Designing a minibinder against elongation factor P

A binder for this site on elongation factor P from Pseudomonadota faced a problem of mixed chemistry. The target's strands presented leucine, methionine and tyrosine side chains, with acidic groups close by. Covering the greasy surface would displace water, and any polar group buried along the way would need a new partner.

The structures here were modeled rather than measured, so every effect on binding is a prediction.

Target sequence: MKEKAVDLRPGWIIQYEGRQFAVLSTRTVKSGTGGGAFIQTEMRNIQTGSKAQTAFRSTDTIERLSTEELECTFLYKEGEDYVFMNMEDYSQITVSAETIGDDVAFLSDGINVRLKLVDGSVLAVEFPTTVICTVVETDPQIKGATATAMDKPAILDNGIRVVVPSFVNVGEKIVIKTATREYSERYKEGK

Starting binder, 63 residues: RSFLERFRELFSRFSPQLAEAFQRQFEEFERNGGKDFEELVRKLVKIFRIMFEFFLERLLREQ

This is the structural model for those sequences.
């Protein structure tokens, strides 16, 4: 969708120099030399998270992108790509490993995610707040240790490294916060 | 009678997508030189279970 820079607003997603940016703020600045108005724009690259600042002429054409969120479930890996099912219409959506990044470690069969699309392209995958992982490597429990005695590193079945309480042993299932990759609690069956 | 009509309506949206998912697995299998037929079958069963379980939950929820 083509818009004029004078109409830029925070919250817009725009195409700029081959990249996609979320507009964070705008400020109109008038030129003292009679050269017209400029729109100073602070924005964040959606892929990298890096902030950028640029100035547009008020009459510059801006490409505004449409946004959409889809509730999906993970089906399977296909080559270097990951295939999801749209829960509304059962259609399949392929997402590259590059788009998902290190969070591919959280993918398990049937996990529910939210796909964030910009102009029909998936730019991000939102995982559940927590996931269940199994500890495959950690130091043995110290006899008499309490939950606060001495935290220790652990490696999980998906390869993620976390810090866990000393009472956590190999083979146990634990709950991990996906946003921070932190141990939350031991998993209890039946809850 | 209305249950059967809703089943047919929902299934008509579901079945082409299931067929497409299977077709993609057959194509992947052929691309890999037709190796590991047992793994192909395991993938097909897994895909069917995930998709059909969701279909059934939706069917029951929407009645």
């Amino acid at each position: 969708m083509k818009e004029k820079a004078v109409d830029l607003r925070p919250g817009w997603i725009i195409q700029y120099e081959g990249r996609q940016f979320a507009v964070l703020s705008t400020r109109t600045v008038k030129s003292g030399t009679g050269g017209g108005a400029f729109i100073q724009t602070e924005m964040r690259n959606i892929q990298t998270g890096s902030k950028a600042q640029t100035a547009f002429r008020s009459t510059d054409t801006i490409e505004r992108l449409s946004t959409e969120e889809l509730e999906c479930t993970f089906l399977y890996k296909e080559g270097e790509d990951y295939v999801f099912m749209n829960m509304e219409d059962y259609s399949q959506i392929t997402v590259s490993a590059e788009t998902i990044g290190d969070d591919v470690a959280f993918l398990s069969d049937g996990i529910n995610v939210r796909l964030k699309l910009v102009d029909g392209s998936v730019l991000a995958v939102e995982f559940p707040t927590t996931v269940i992982c199994t500890v495959v490597e950690t130091d043995p429990q110290i006899k008499g240790a309490t939950a606060t005695a001495m935290d220790k590193p652990a490696i999980l079945d998906n390869g993620i490294r976390v810090v866990v309480p000393s009472f956590v042993n190999v083979g146990e299932k634990i709950v991990i916060k996906t946003a921070t990759r932190e141990y939350s609690e031991r998993y209890k069956e039946g809850k | 009678r209305s249950f059967l009509e809703r089943f047919r309506e929902l299934f008509s949206r579901f079945s082409p997508q299931l067929a497409e998912a299977f077709q993609r697995q057959f194509e992947e299998f052929e691309r890999n030189g037709g190796k590991d037929f047992e793994e192909l079958v395991r993938k097909l069963v897994k895909i069917f279970r995930i998709m059909f379980e969701f279909f059934l939950e939706r069917l029951l929820r929407e009645q």

The binder met the target with two helices. Each variant was built from and compared with the reference, the best design up to that point.

1. Tyrosine in place of Ala21, with valine in place of Phe55, was predicted to impair binding severely. Ala21 had grazed the target's Tyr76 and Gln92, while Phe55 had rested on its Tyr90. The variant had no reliable docked structure, so crowding by the new ring was only a possibility.

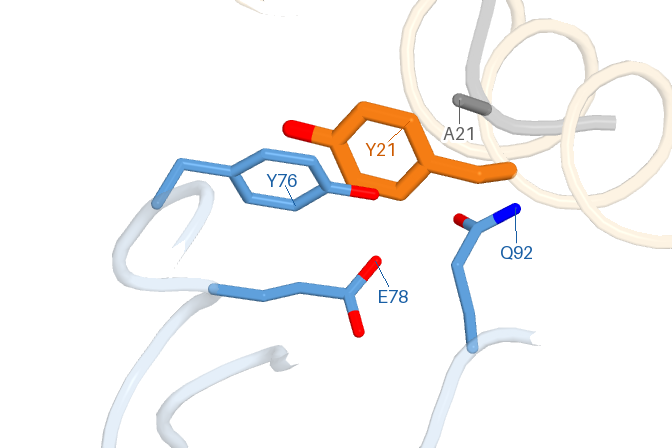
Tyrosine in place of Ala21, overlaid on the reference pose near target Tyr76, Glu78 and Gln92, with the old side chain gray, the new one orange and target residues blue. Throughout, dashed lines are the polar contacts of just the one model drawn; the text counts only contacts that most of the models share.

2. Tyrosine in place of Phe54 and valine in place of Phe55 gave a predicted loss. Position 54 still covered the target's Met85, Met87 and Tyr90, and Val55 still reached Tyr90. However, the binder's Arg58 lost its salt bridge to target Glu88, which may have contributed.

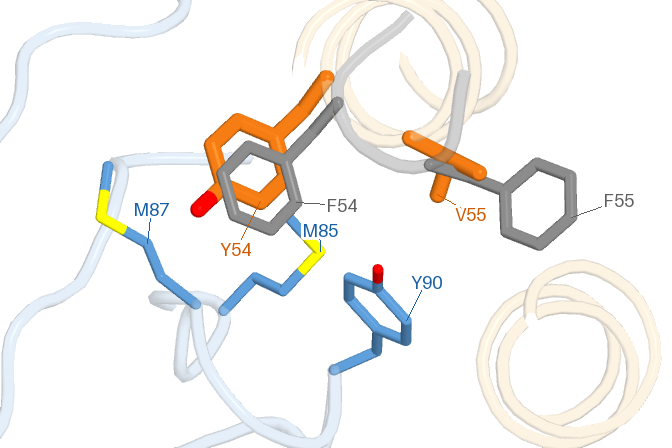
Tyrosine in place of Phe54 and valine in place of Phe55, beside target Met85, Met87 and Tyr90.

3. With tyrosines in place of both Arg24 and Phe55, the binder was predicted to bind far worse. Arg24 had formed a salt bridge with target Glu78 and a hydrogen bond with Thr94. Tyrosine could not supply that charge, although the uncertain docking left the cause open.

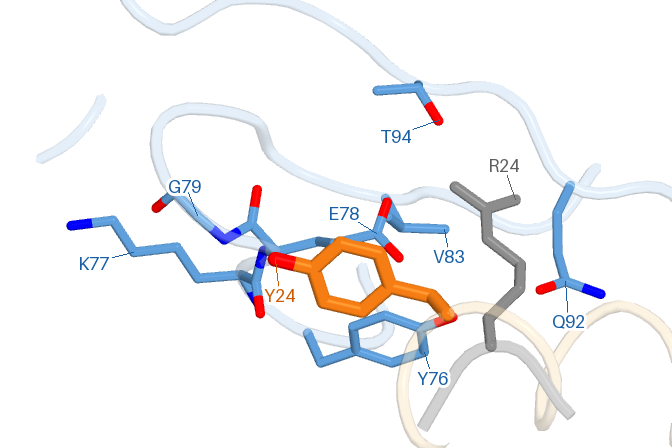
Tyrosine in place of Arg24, overlaid on the reference pose near target Tyr76, Glu78 and Thr94.

4. Isoleucine in place of Phe54, together with serine in place of Phe55, came out behind in the prediction. Two rings that had lain against target Tyr90 were gone, and small, polar serine offered little nonpolar surface. No dependable pose emerged to test that explanation.

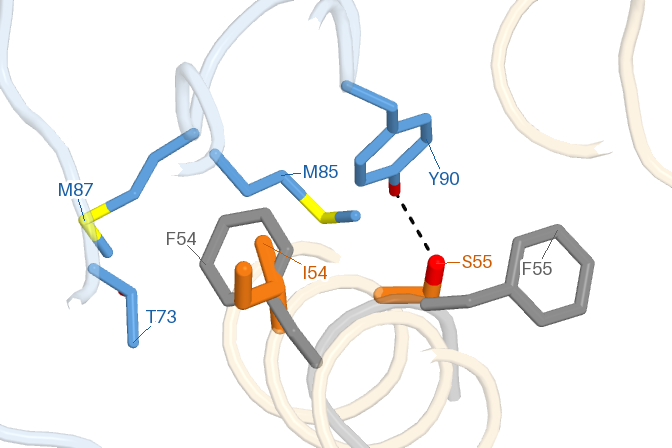
Isoleucine in place of Phe54 and serine in place of Phe55, near target Met85, Met87 and Tyr90.

5. For alanine in place of Gln25 and tryptophan in place of Phe55, the predicted effect was strongly negative. One substitution shortened a side chain that had leaned on target Tyr76, and the other added bulk beside Tyr90. The binder could not be placed confidently enough to tell which mattered.

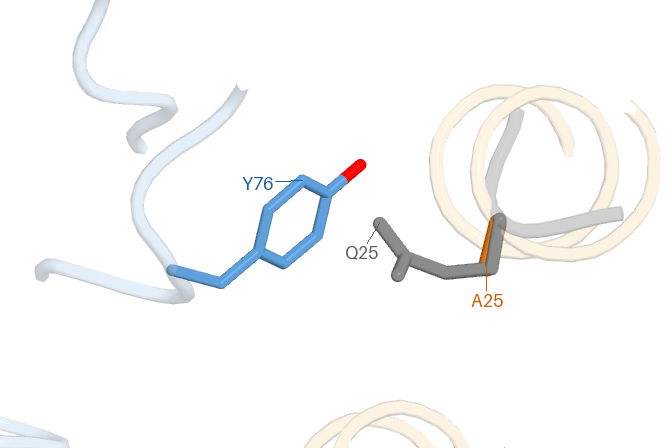
Alanine in place of Gln25, overlaid on the reference pose beside target Tyr76.

6. Methionine in place of Arg13 and histidine in place of Arg24 were predicted to impair binding. Arg13 had only brushed target Asp89 and Tyr90, and Met13 made no lasting contact. His24, shorter than arginine and usually neutral, just reached Glu78. The missing salt bridge and Thr94 hydrogen bond offered a plausible explanation.

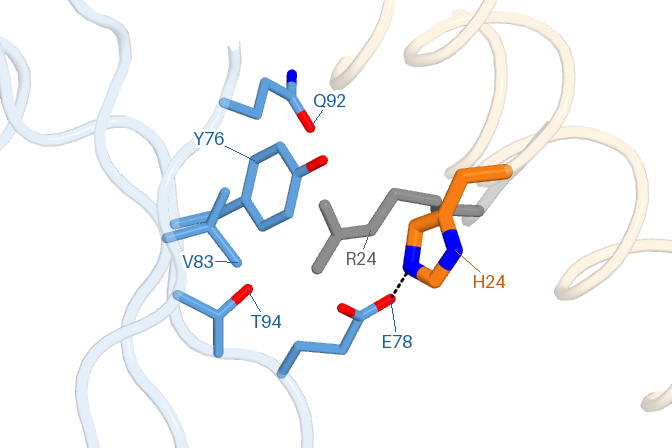
Histidine in place of Arg24, near target Glu78 and Thr94.

7. Leucine in place of Ala21, paired with phenylalanine in place of Met51, produced a predicted loss. Met51 had nestled against target Leu75 and Met85. Both substitutions added bulk facing the target, but without a trustworthy pose neither could be singled out.

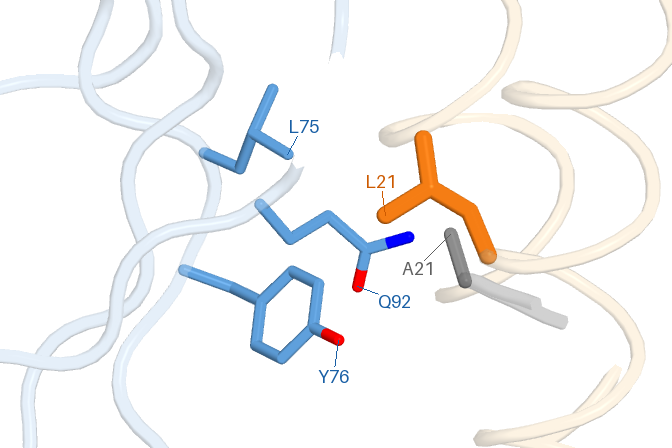
Leucine in place of Ala21, near target Leu75, Tyr76 and Gln92.

8. A variant with phenylalanine in place of Arg24 and tyrosine in place of Arg58 was predicted to bind worse. The arginines had paired with target Glu78 and Glu88, respectively. Neutral rings presumably suited those carboxylates less well, though the new contacts could not be established.

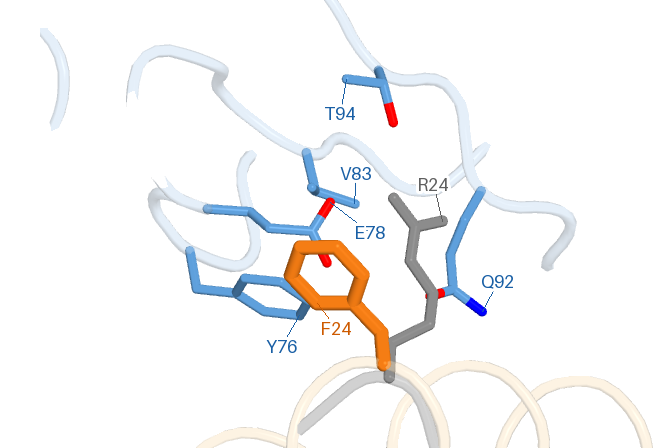
Phenylalanine in place of Arg24, overlaid on the reference pose near target Tyr76, Glu78 and Thr94.

9. Lysine in place of Arg24 and methionine in place of Phe54 brought a large predicted loss. Lysine kept the charge but lacked arginine's broad hydrogen-bonding group, while methionine replaced a rigid ring with a flexible chain. With the docking unresolved, either might have been responsible.

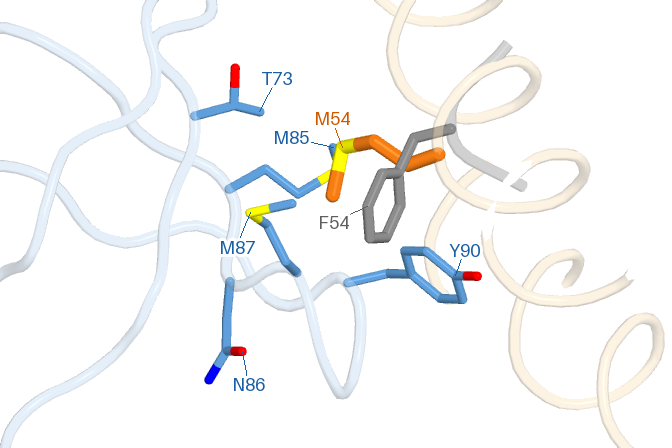
Methionine in place of Phe54, near target Met85, Met87 and Tyr90.

10. Methionine in place of Phe14 and asparagine in place of Gln17 were predicted to improve binding. Both first-helix positions stayed against target Tyr90, and position 17 kept its backbone hydrogen bond with Gln92. Asn17 gave up Ser91 but hydrogen-bonded to the backbone of Asp89, and the binder's Arg13 settled onto Tyr90. This apparently outweighed losing the binder's Phe55 contact with Tyr90 and its Arg58 salt bridge. The variant became the reference.

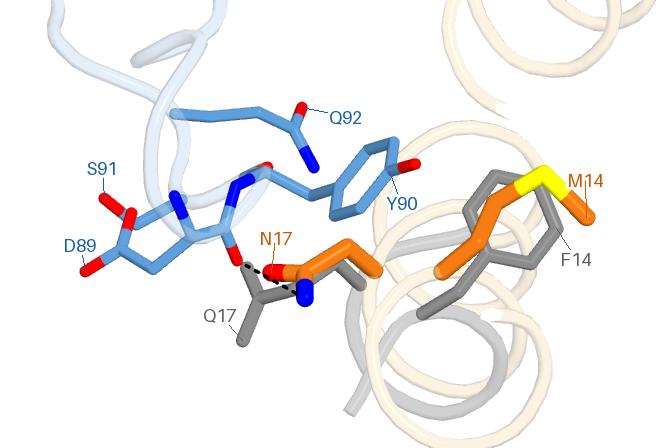
Asparagine in place of Gln17 and methionine in place of Phe14, beside target Asp89, Tyr90, Ser91 and Gln92.

11. Valine in place of Met14, with phenylalanine in place of Met51, came out behind in the prediction. Val14 touched target Asp89 as well as Tyr90, while Phe51 met Tyr90 instead of Leu75 and Met85. Among other shifts, the binder's Asn17 lost its backbone hydrogen bond with Gln92 and Arg13 left Tyr90. New contacts with Ser91, Gln92 and the Leu75 backbone seemingly did not compensate.

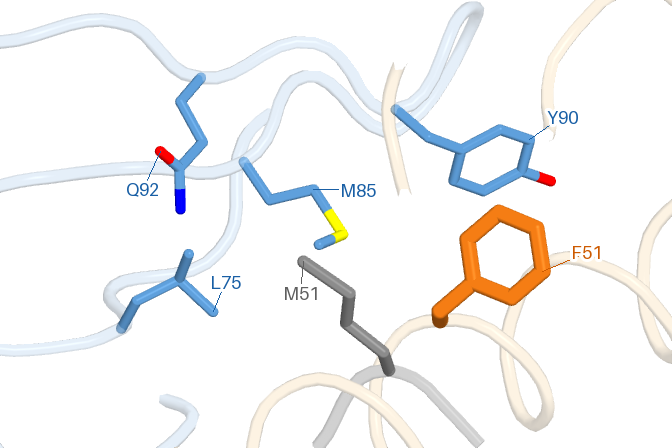
Phenylalanine in place of Met51, near target Leu75, Met85 and Tyr90.

12. Methionine in place of Arg13 and phenylalanine in place of Met51 yielded a predicted gain. Here Phe51 kept target Leu75 and Met85 while adding Tyr90, so the ring spanned the nonpolar patch. Met13 lay against Asp89 as well as Tyr90, and the binder's Phe55 gained a backbone hydrogen bond with Tyr90. Both substitutions had appeared in losing variants, suggesting that their value depended on their neighbors. Both were carried forward.

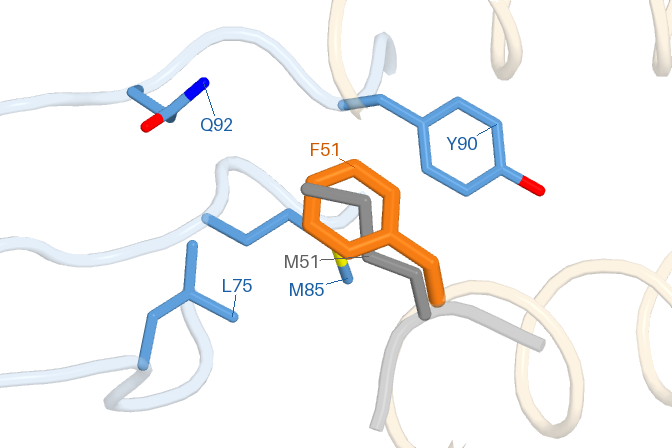
Phenylalanine in place of Met51, near target Leu75, Met85, Tyr90 and Gln92.

13. With asparagines in place of Arg24 and Lys46, the predicted effect was negative. Asn24 retained a hydrogen bond to target Tyr76 but lost Glu78 and Thr94. Asn46, on the second helix, held Asp109 by a hydrogen bond instead of a salt bridge. Neutral amides probably matched these acidic edges less well.

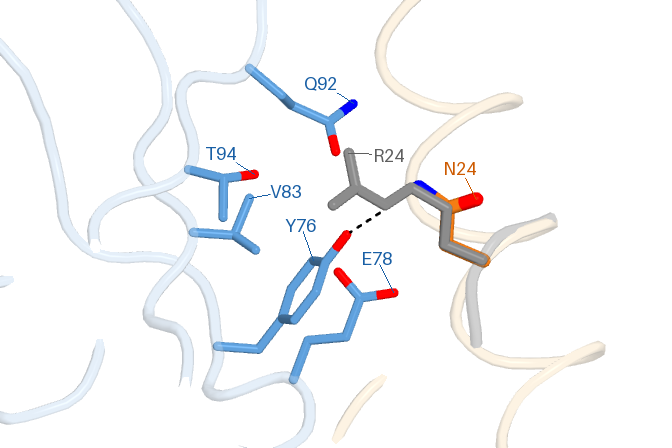
Asparagine in place of Arg24, near target Tyr76, Glu78 and Thr94.

14. Phenylalanine in place of Ile47 and lysine in place of Arg58 were predicted to impair binding greatly. Ile47 had sat against target Tyr76, and Arg58 had hydrogen-bonded to the Glu88 backbone. The larger ring may not have fitted, but no convincing pose was available to show this.

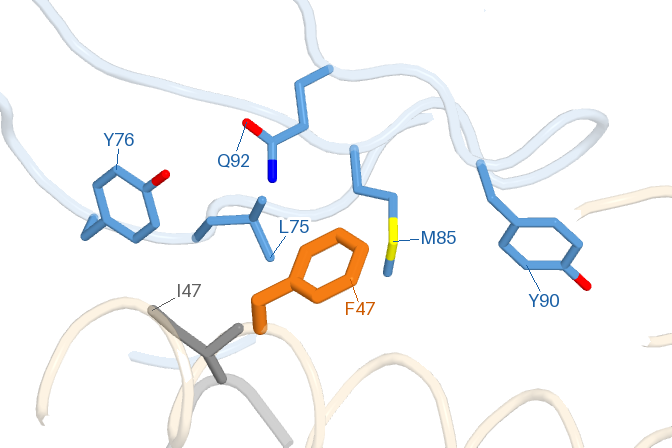
Phenylalanine in place of Ile47, near target Leu75 and Tyr76.

15. Histidine in place of Leu10, with valine in place of Phe54, came out ahead in the prediction and became the reference. His10, like leucine, only skimmed target Tyr90, and Val54 still contacted Met85, Met87 and Tyr90. The binder's Phe55 traded its backbone hydrogen bond for packing against Tyr90, and Arg58 came to rest on Glu88. Compact valine may have let the second helix seat differently, although its effect was not isolated.

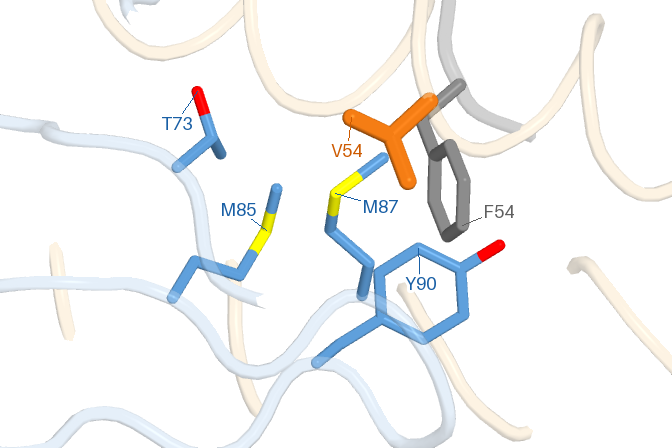
Valine in place of Phe54, beside target Met85, Met87 and Tyr90.

16. Glutamate in place of Val45 and leucine in place of Ile50 left predicted binding essentially unchanged. Position 45 had no steady contact with the target in either form. Leu50 kept target Leu75 and Gly110 and let go of Thr73 and Asp109, with no evident cost. The reference stayed.

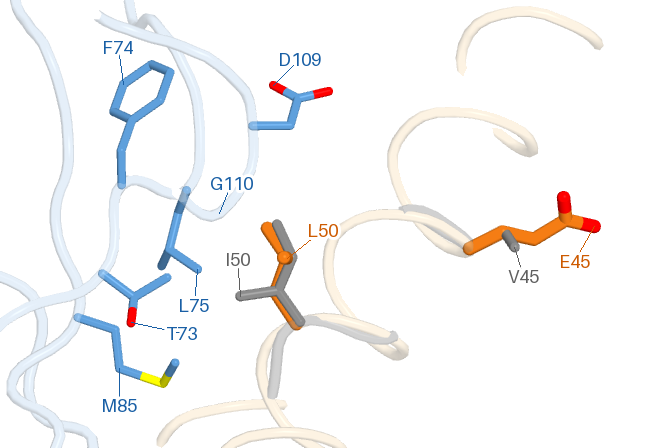
Leucine in place of Ile50 and glutamate in place of Val45, with target Thr73, Leu75, Asp109 and Gly110.

17. For glutamine in place of Glu28 and asparagine in place of Arg58, the predicted effect was about neutral. Position 28 remained peripheral, near target Lys77. Asn58 exchanged arginine's Glu88 contacts for hydrogen bonds to Tyr90 and the Met87 backbone, and the binder's His10 also engaged Tyr90. One polar arrangement seemed to replace another, and the substitutions were not kept.

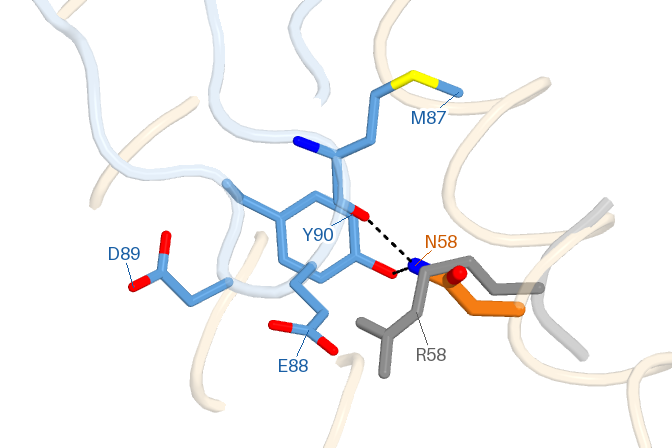
Asparagine in place of Arg58, near target Met87, Glu88 and Tyr90.

The best design was variant 15, which carried His10, Met13, Met14, Asn17, Phe51 and Val54. It had a confidently modeled interface and was predicted to bind far better than the starting binder.

Final sequence: RSFLERFREHFSMMSPNLAEAFQRQFEEFERNGGKDFEELVRKLVKIFRIFFEVFLERLLREQ

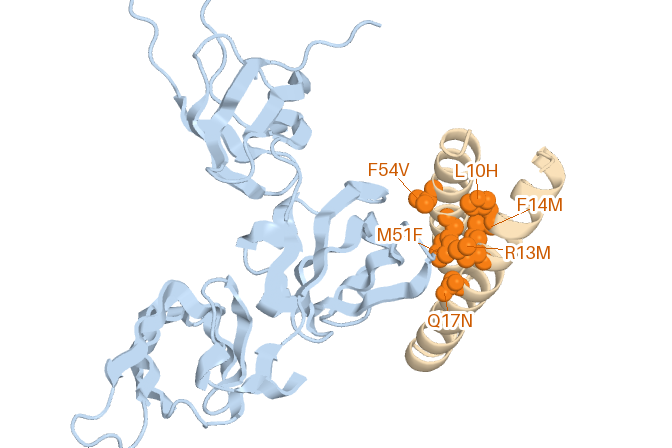
The final complex, with the target pale blue, the binder pale orange and side chains that differ from the start as orange spheres.

Overall, the predictions favored surrounding target Tyr90 from both helices, with binder methionines at 13 and 14, phenylalanines at 51 and 55, and valine at 54. Phe51 and Val54 also covered the neighboring nonpolar patch, while Ile47 met Tyr76 and either isoleucine or leucine at 50 met Leu75. At the edges, the favored arrangement placed Asn17 by Gln92, Gln25 on Tyr76, Arg24 opposite Glu78 and Lys46 opposite Asp109. Position 58 accommodated arginine or asparagine as a hydrogen-bonding partner for the target's loop.

The predictions argued against replacing the binder's Arg24 or Phe55, or adding bulk at 21 or 47, since every such variant fell behind. Because all substitutions came in pairs, these preferences described combinations more securely than single residues.